Client: The target is a DUF2007 domain-containing protein from Flavobacteriaceae: MIDSEKYTKIYSGTQVTVILLKGLLEEAYIPYIEKNEQNSGVIAGFVGGTESTIALSVLGRDLDKAKGIVAEYENGIAKN

The starting nanobody, numbered sequentially, is: QVQLVESGGGLVQPGGSLRLSCAASGSISSNFLVGWYRQAPGEQRESVASMTRRGYTAYADSVKGRFTISRDNAKNTVALQMNSLKPEDTAVYYCHALPYSNGRLRHYWGQGTQVTVSS

Predicted starting complex, target first:
């Protein structure tokens, strides 16, 4: 069930992609939050080349449009 | 119609530097979202660096501190300065532009430029 006032995750990935998606959400006037999802818990103490993972979330009322934007971005990357 | 053309690739020794350039032609406005991607043989294409319309930048952890993305809006070009190159940086590098307006996202890709880091 989608709560229009609750933030829902729409994307999780690297900062390089997240910063572009944030720009696209801003152009669409969609508020978002971001959270660093660095592997925690069992992987505590892990070091080395793991990319940081960042989650983007939008309000439930914006979910369909924001997921559409993410899909358009991902489709353009995959189709090259 | 927009075209992107990469240049500046080549063969360089480890520890060396290269500067890639991406020239955009056609009716693309300044202040577009842009990224650099690379692909090594047998691997998936990976994002390397991105720049937002306002000039905020982000880099893959593997290149952070060594690569710098920049933009010259007067020339409609984007550059990737690559320092302290390693053999692992060997790949074809692609310029990617994402103009977004009126609810439409467009993708433009260059043909790529080869970067080879070898002794």
């Amino acid at each position: 069930m989608i709560d229009s006032e609750k933030y829902t995750k729409i994307y999780s990935g690297t900062q390089v992609t997240v910063i572009l998606l944030k720009g696209l959400l801003e152009e669409a006037y969609i508020p978002y939050i971001e959270k660093n999802e660095q592997n925690s818990g069992v992987i505590a103490g892990f070091v080395g080349g793991t990319e940081s993972t960042i989650a983007l979330s939008v309000l439930g009322r914006d979910l369909d449009k924001a997921k559409g934007i993410v899909a358009e971005y991902e489709n353009g990357i995959a189709k090259n | 119609q927009v075209q992107l053309v990469e240049s500046g690739g080549g063969l360089v020794q480890p520890g060396g530097s290269l500067r890639l350039s991406c020239a955009a032609s056609g009716s693309i406005s300044s202040n577009f979202l842009v990224g650099w991607y690379r692909q090594a043989p047998g691997e998936q294409r990976e994002s390397v660096a991105s720049m937002t319309r306002r000039g905020y930048t982000a880099y893959a952890d593997s290149v952070k501190g060594r690569f710098t993305i920049s933009r010259d809006n007067a020339k409609n070009t984007v550059a990737l300065q690559m320092n302290s190159l390693k053999p692992e940086d060997t790949a074809v590098y692609y310029c990617h532009a994402l103009p977004y307006s009126n609810g439409r996202l467009r993708h433009y890709w260059g043909q790529g430029t080869q970067v080879t880091v070898s002794s």

Consultant: Every structure and effect here is a computed prediction, not a measurement.

Client: The first variant makes binder swaps Y100I, S101I and H107F in CDR3. Y100 rests on target L24 and E27, S101 has no lasting contact, and H107 meets target Y73 and G76 while hydrogen-bonding to E72's backbone. True or false: it would outperform the start.

Consultant: False, they are predicted to tie, so the start remains our reference, the design to beat. F107 trades the hydrogen bond for contact with target I77, while I100 only grazes E27. Gains and losses may cancel.

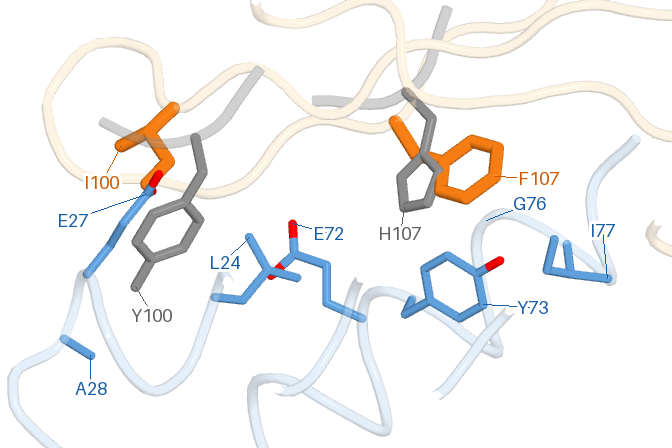
H107F and Y100I, old side chains gray and new ones orange, with target residues including L24, E27, Y73 and I77 in blue. Each close-up shows one of several predicted models, with close polar atoms joined by dashes; the description keeps to bonds found in a majority of the models.

Client: Take L33A, Y56R and H107F. In CDR1, L33 touches target L20 and L24; in CDR2, Y56 grazes I19; H107 sits as before. Enhancing, neutral or detrimental?

Consultant: Enhancing, by prediction, and this becomes the reference. R56 forms a salt bridge with target E26 despite nearby K22, and F107 covers Y73, G76 and I77. Either may outweigh A33's reduced packing.

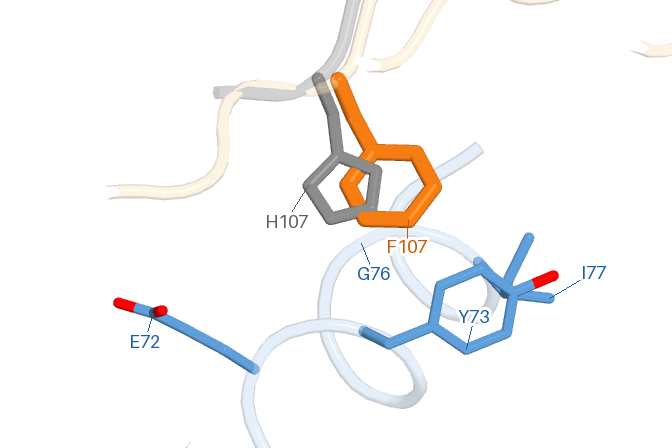
H107F beside target E72, Y73, G76 and I77.

Client: What's the verdict on S50Y, R56H and T57S in CDR2? S50 nestles against target V16 and L20, hydrogen-bonding to V16's backbone; R56 pairs with E26; T57 brushes I19.

Consultant: Unfavorable: much weaker predicted binding. No reliable placement of the binder emerges. Tyrosine may be too bulky for serine's spot, but the swaps can't be separated.

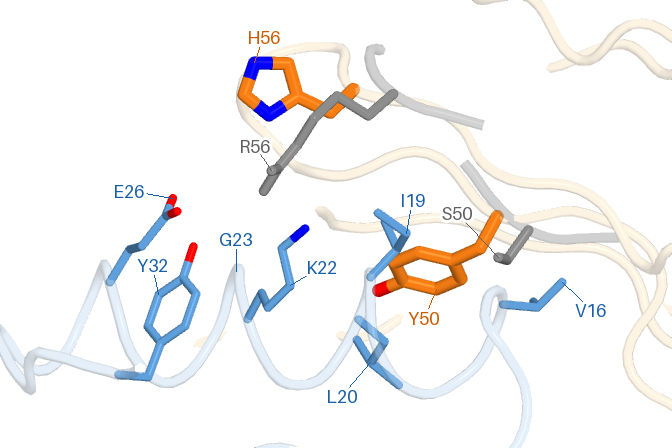
S50Y and R56H with target V16, L20, K22 and E26.

Client: True or false: T52V, A58Q and F107Q would boost affinity. In CDR2, T52 touches target I19 and A58 touches Q15 and I19; F107 covers Y73, G76 and I77.

Consultant: False; predicted affinity drops sharply, with no trustworthy arrangement to inspect. Glutamine could crowd position 58 or be too polar at 107.

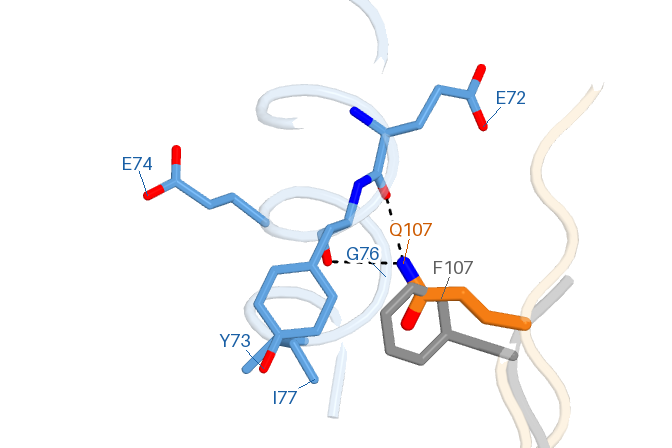
F107Q near target Y73, G76 and I77.

Client: Would A33S, T52I and L98F outperform the reference? A33 skims target L20, T52 meets I19, and CDR3's L98 lies against L20 and Y73.

Consultant: No, the variant is expected to underperform. S33 still skims target L20, I52 adds L20 and F98 adds L24, but binder S50 loses its packing against V16. The larger side chains may disturb a close fit.

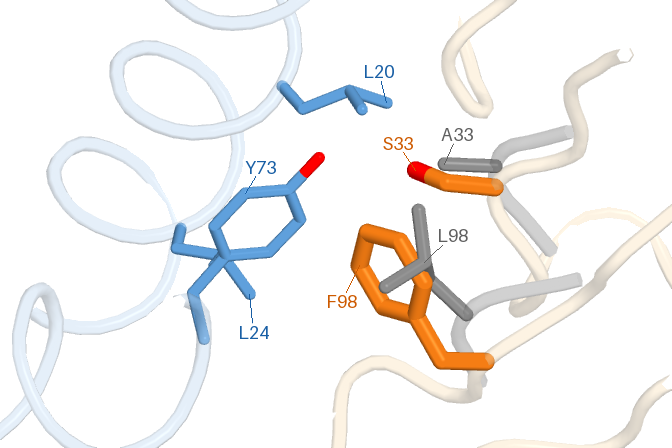
L98F and A33S with target L20, L24 and Y73.

Client: How would you classify V34L, R56K and Y100F? CDR1's V34 grazes target L20, R56 bridges to E26, and Y100 rests on L24 and E27.

Consultant: Detrimental, as modelled. L34 and F100 keep similar contacts, whereas K56 loses the bridge yet stays near the target's positive K22. Lysine's shorter reach plausibly leaves repulsion without compensation.

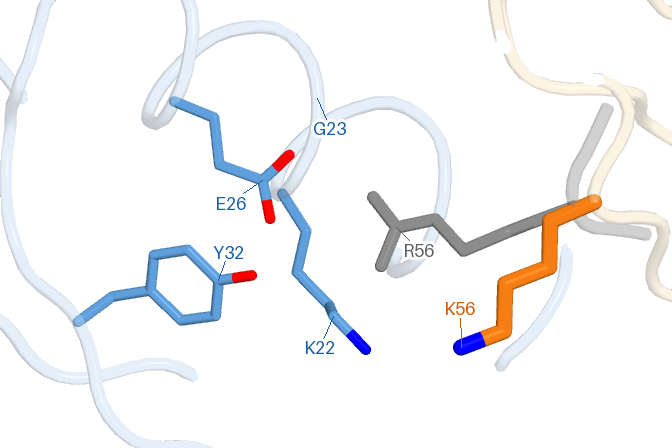
R56K near target K22 and E26.

Client: And the verdict on N31L alone? This CDR1 asparagine has no persistent target contact.

Consultant: Unfavorable: weaker predicted binding. L31 makes no steady contact either. Binder F32 gains target L24 while binder L98 loses Y73, suggesting an indirect effect.

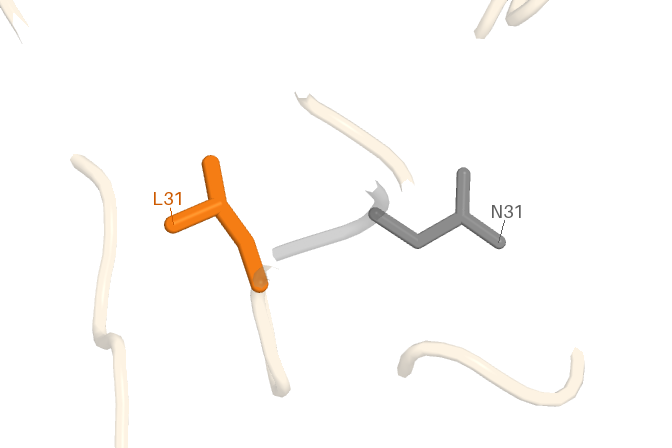
N31L, with no target residue close enough to draw.

Client: True or false: R53L, L105F and F107I would raise affinity. CDR2's R53 bridges to target E27, CDR3's L105 touches L24, E72 and Y73, and F107 covers Y73, G76 and I77.

Consultant: False; computed affinity stays level, and the reference stands. L53 touches target E27 without the charge pairing, F105 adds I69, and I107 keeps the same partners. Extra packing may offset the lost bridge.

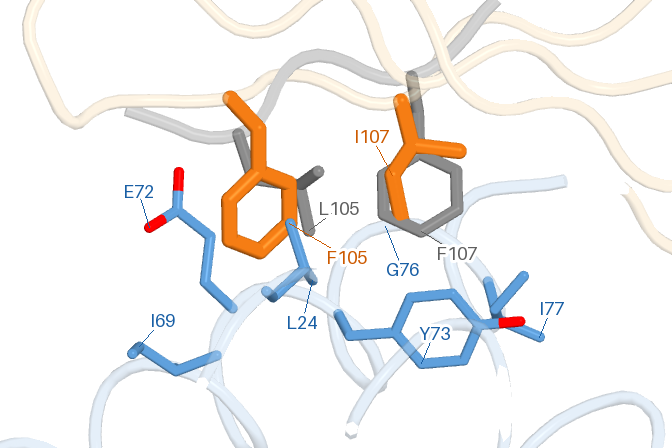
L105F and F107I with target L24, I69, Y73 and I77.

Client: Would S50V with L105I beat the reference? S50 has its hydrogen bond to target V16, and L105 lies against L24, E72 and Y73.

Consultant: No, it is predicted to fall short. Both new residues keep their packing partners, but valine has no hydroxyl for the backbone bond. That loss is a likely cause, though I105's different branching could contribute.

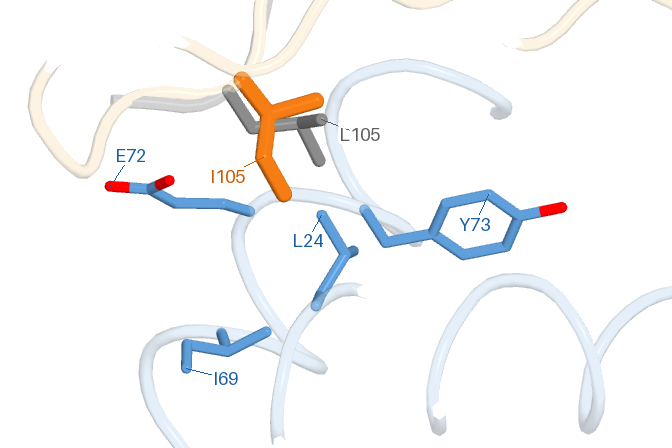
L105I among target L24, I69, E72 and Y73.

Client: Classify T57I, where the threonine only brushes target I19.

Consultant: Neutral in the prediction, so it isn't kept. Isoleucine also just brushes I19, probably too lightly for its hydrophobicity to matter.

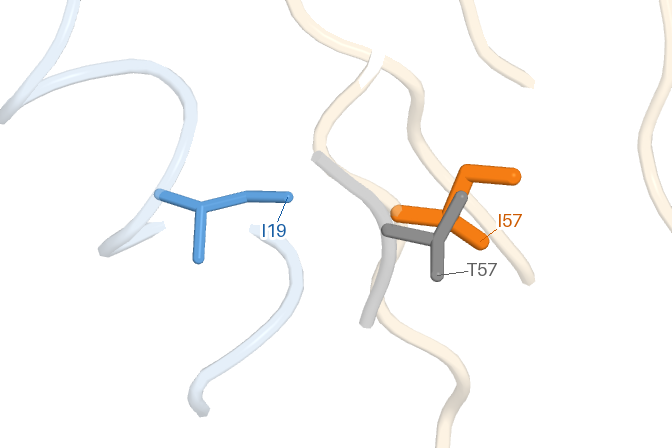
T57I beside target I19.

Client: What's the verdict on R54K with P99D? CDR2's R54 hardly reaches target E26, and CDR3's P99 has no stable contact.

Consultant: Favorable: stronger predicted binding, making this the reference. Neither new residue holds the target steadily, so the contacts don't explain the gain.

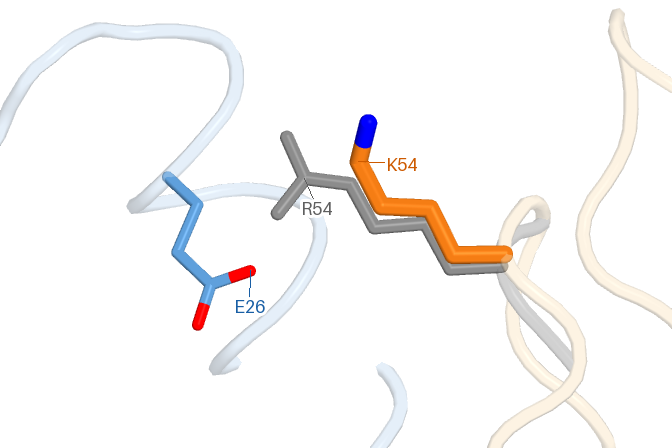
R54K with target E26.

Client: True or false: Y100N would boost affinity. The tyrosine lies on target L24 and E27.

Consultant: False; modelled affinity holds level, and Y100 stays. N100 keeps target L24 and hydrogen-bonds to E27, while binder L105 loses Y73 and binder R45 loses N80. An aromatic ring seems dispensable here.

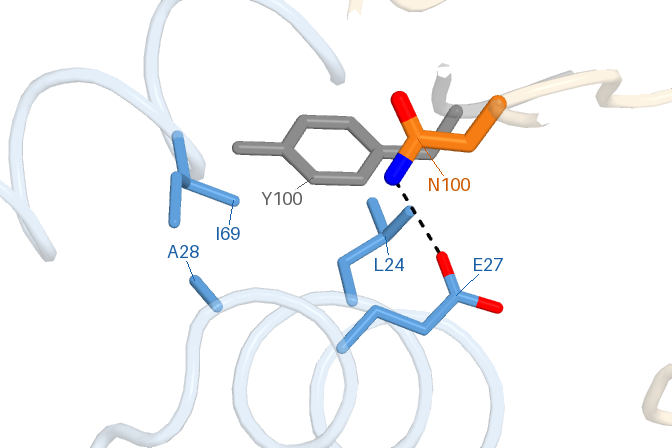
Y100N near target L24 and E27.

Client: Would N31L outperform the present reference? N31 still has no steady target partner.

Consultant: Yes, it is predicted to, and it is carried forward. L31 stays off the target, but neighboring F32 now meets target L20, G23 and L24. The same swap hurt before R54K and P99D, so its effect, perhaps on loop shape, appears to depend on that background.

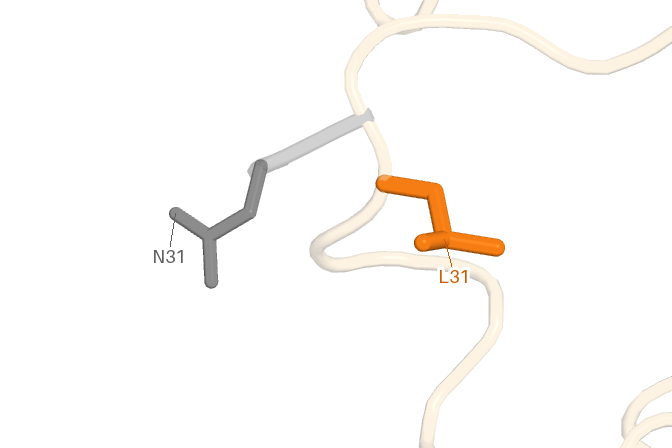
N31L, with no target residue within drawing range.

Client: Classify T57I, Y100I and S101I together. T57 grazes target I19, Y100 touches L24 and E27, and S101 lacks a regular partner.

Consultant: Enhancing, as computed, giving a new reference. The swapped positions keep much the same contacts, while binder S50 and R56 gain target I19. All three swaps appeared in earlier ties, so the benefit may come from subtle repositioning in this background.

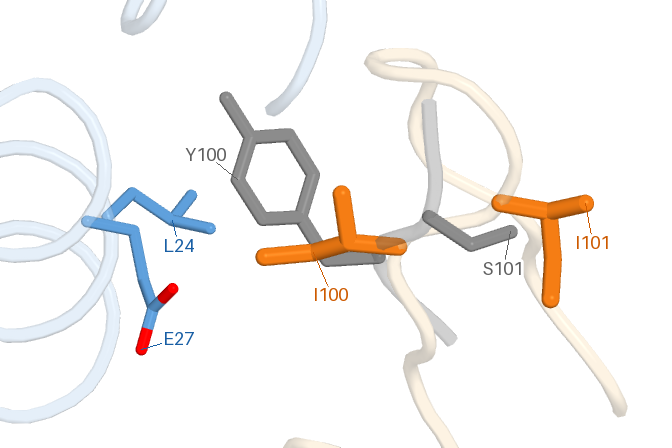
Y100I and S101I with target L24 and E27.

Client: What's the verdict on F107W? The phenylalanine covers target Y73, G76 and I77.

Consultant: Unfavorable: weaker expected binding. Tryptophan keeps those partners, but binder S50 loses its hydrogen bond to target V16. The larger ring may shift the whole binder.

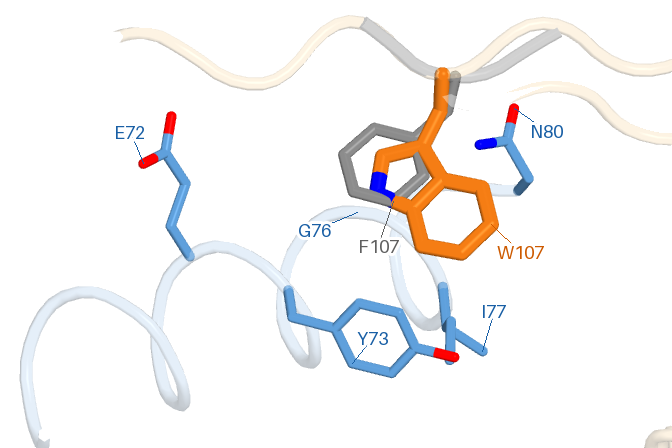
F107W against target Y73, G76 and I77.

Client: True or false: A58M would boost affinity. A58 sits against target Q15, V16 and I19.

Consultant: False; predicted affinity falls steeply. Methionine touches the same residues, but binder S50 loses its backbone bond, and both S50 and T52 lose target I19. The longer side chain probably wedges CDR2 away from the helix.

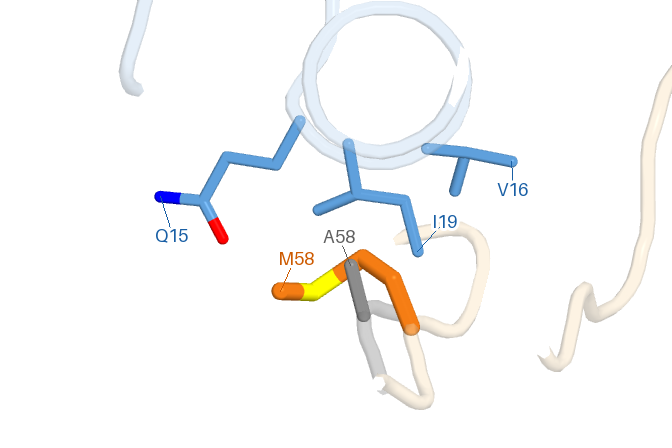
A58M beside target Q15, V16 and I19.

Client: Which design comes out best overall?

Consultant: The one carrying N31L, L33A, R54K, Y56R, T57I, P99D, Y100I, S101I and H107F. It is predicted to bind far better than the start, with moderate confidence in its interface: QVQLVESGGGLVQPGGSLRLSCAASGSISSLFAVGWYRQAPGEQRESVASMTRKGRIAYADSVKGRFTISRDNAKNTVALQMNSLKPEDTAVYYCHALDIINGRLRFYWGQGTQVTVSS

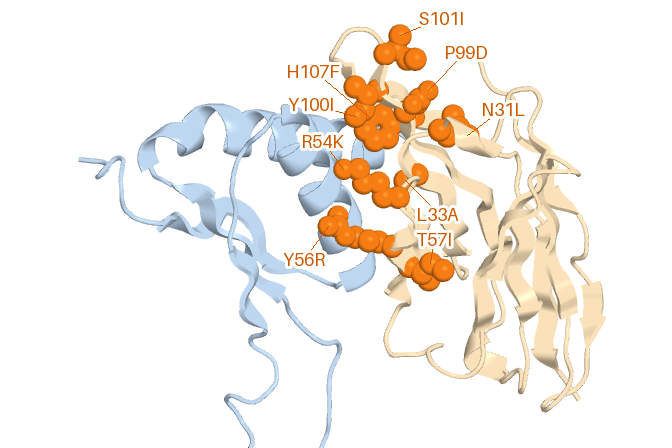
The final complex, with the target pale blue, the binder pale orange and side chains that differ from the start as orange spheres.

Client: So what does this target want from a binder?

Consultant: The predictions favor a close fit against the target helix bearing V16, I19 and L20, with small binder residues: alanine at 58 and a hydrogen-bonding serine at 50, alongside T52. Arginine at 56 appears to reach target E26 better than lysine. Binder K54 and R53 also pair with E26 and E27 in the final model, though R53 may be replaceable.

Over target L24, Y73, G76 and I77, they favor moderately sized hydrophobic side chains, here binder F32, L98, L105 and F107, supported by framework Y37 and W109. Position 100 tolerates varied chemistry.

They disfavor extra bulk at 58, tryptophan at 107 and, less certainly, replacing S50. Swaps away from the target, such as N31L, need judging afresh in each background.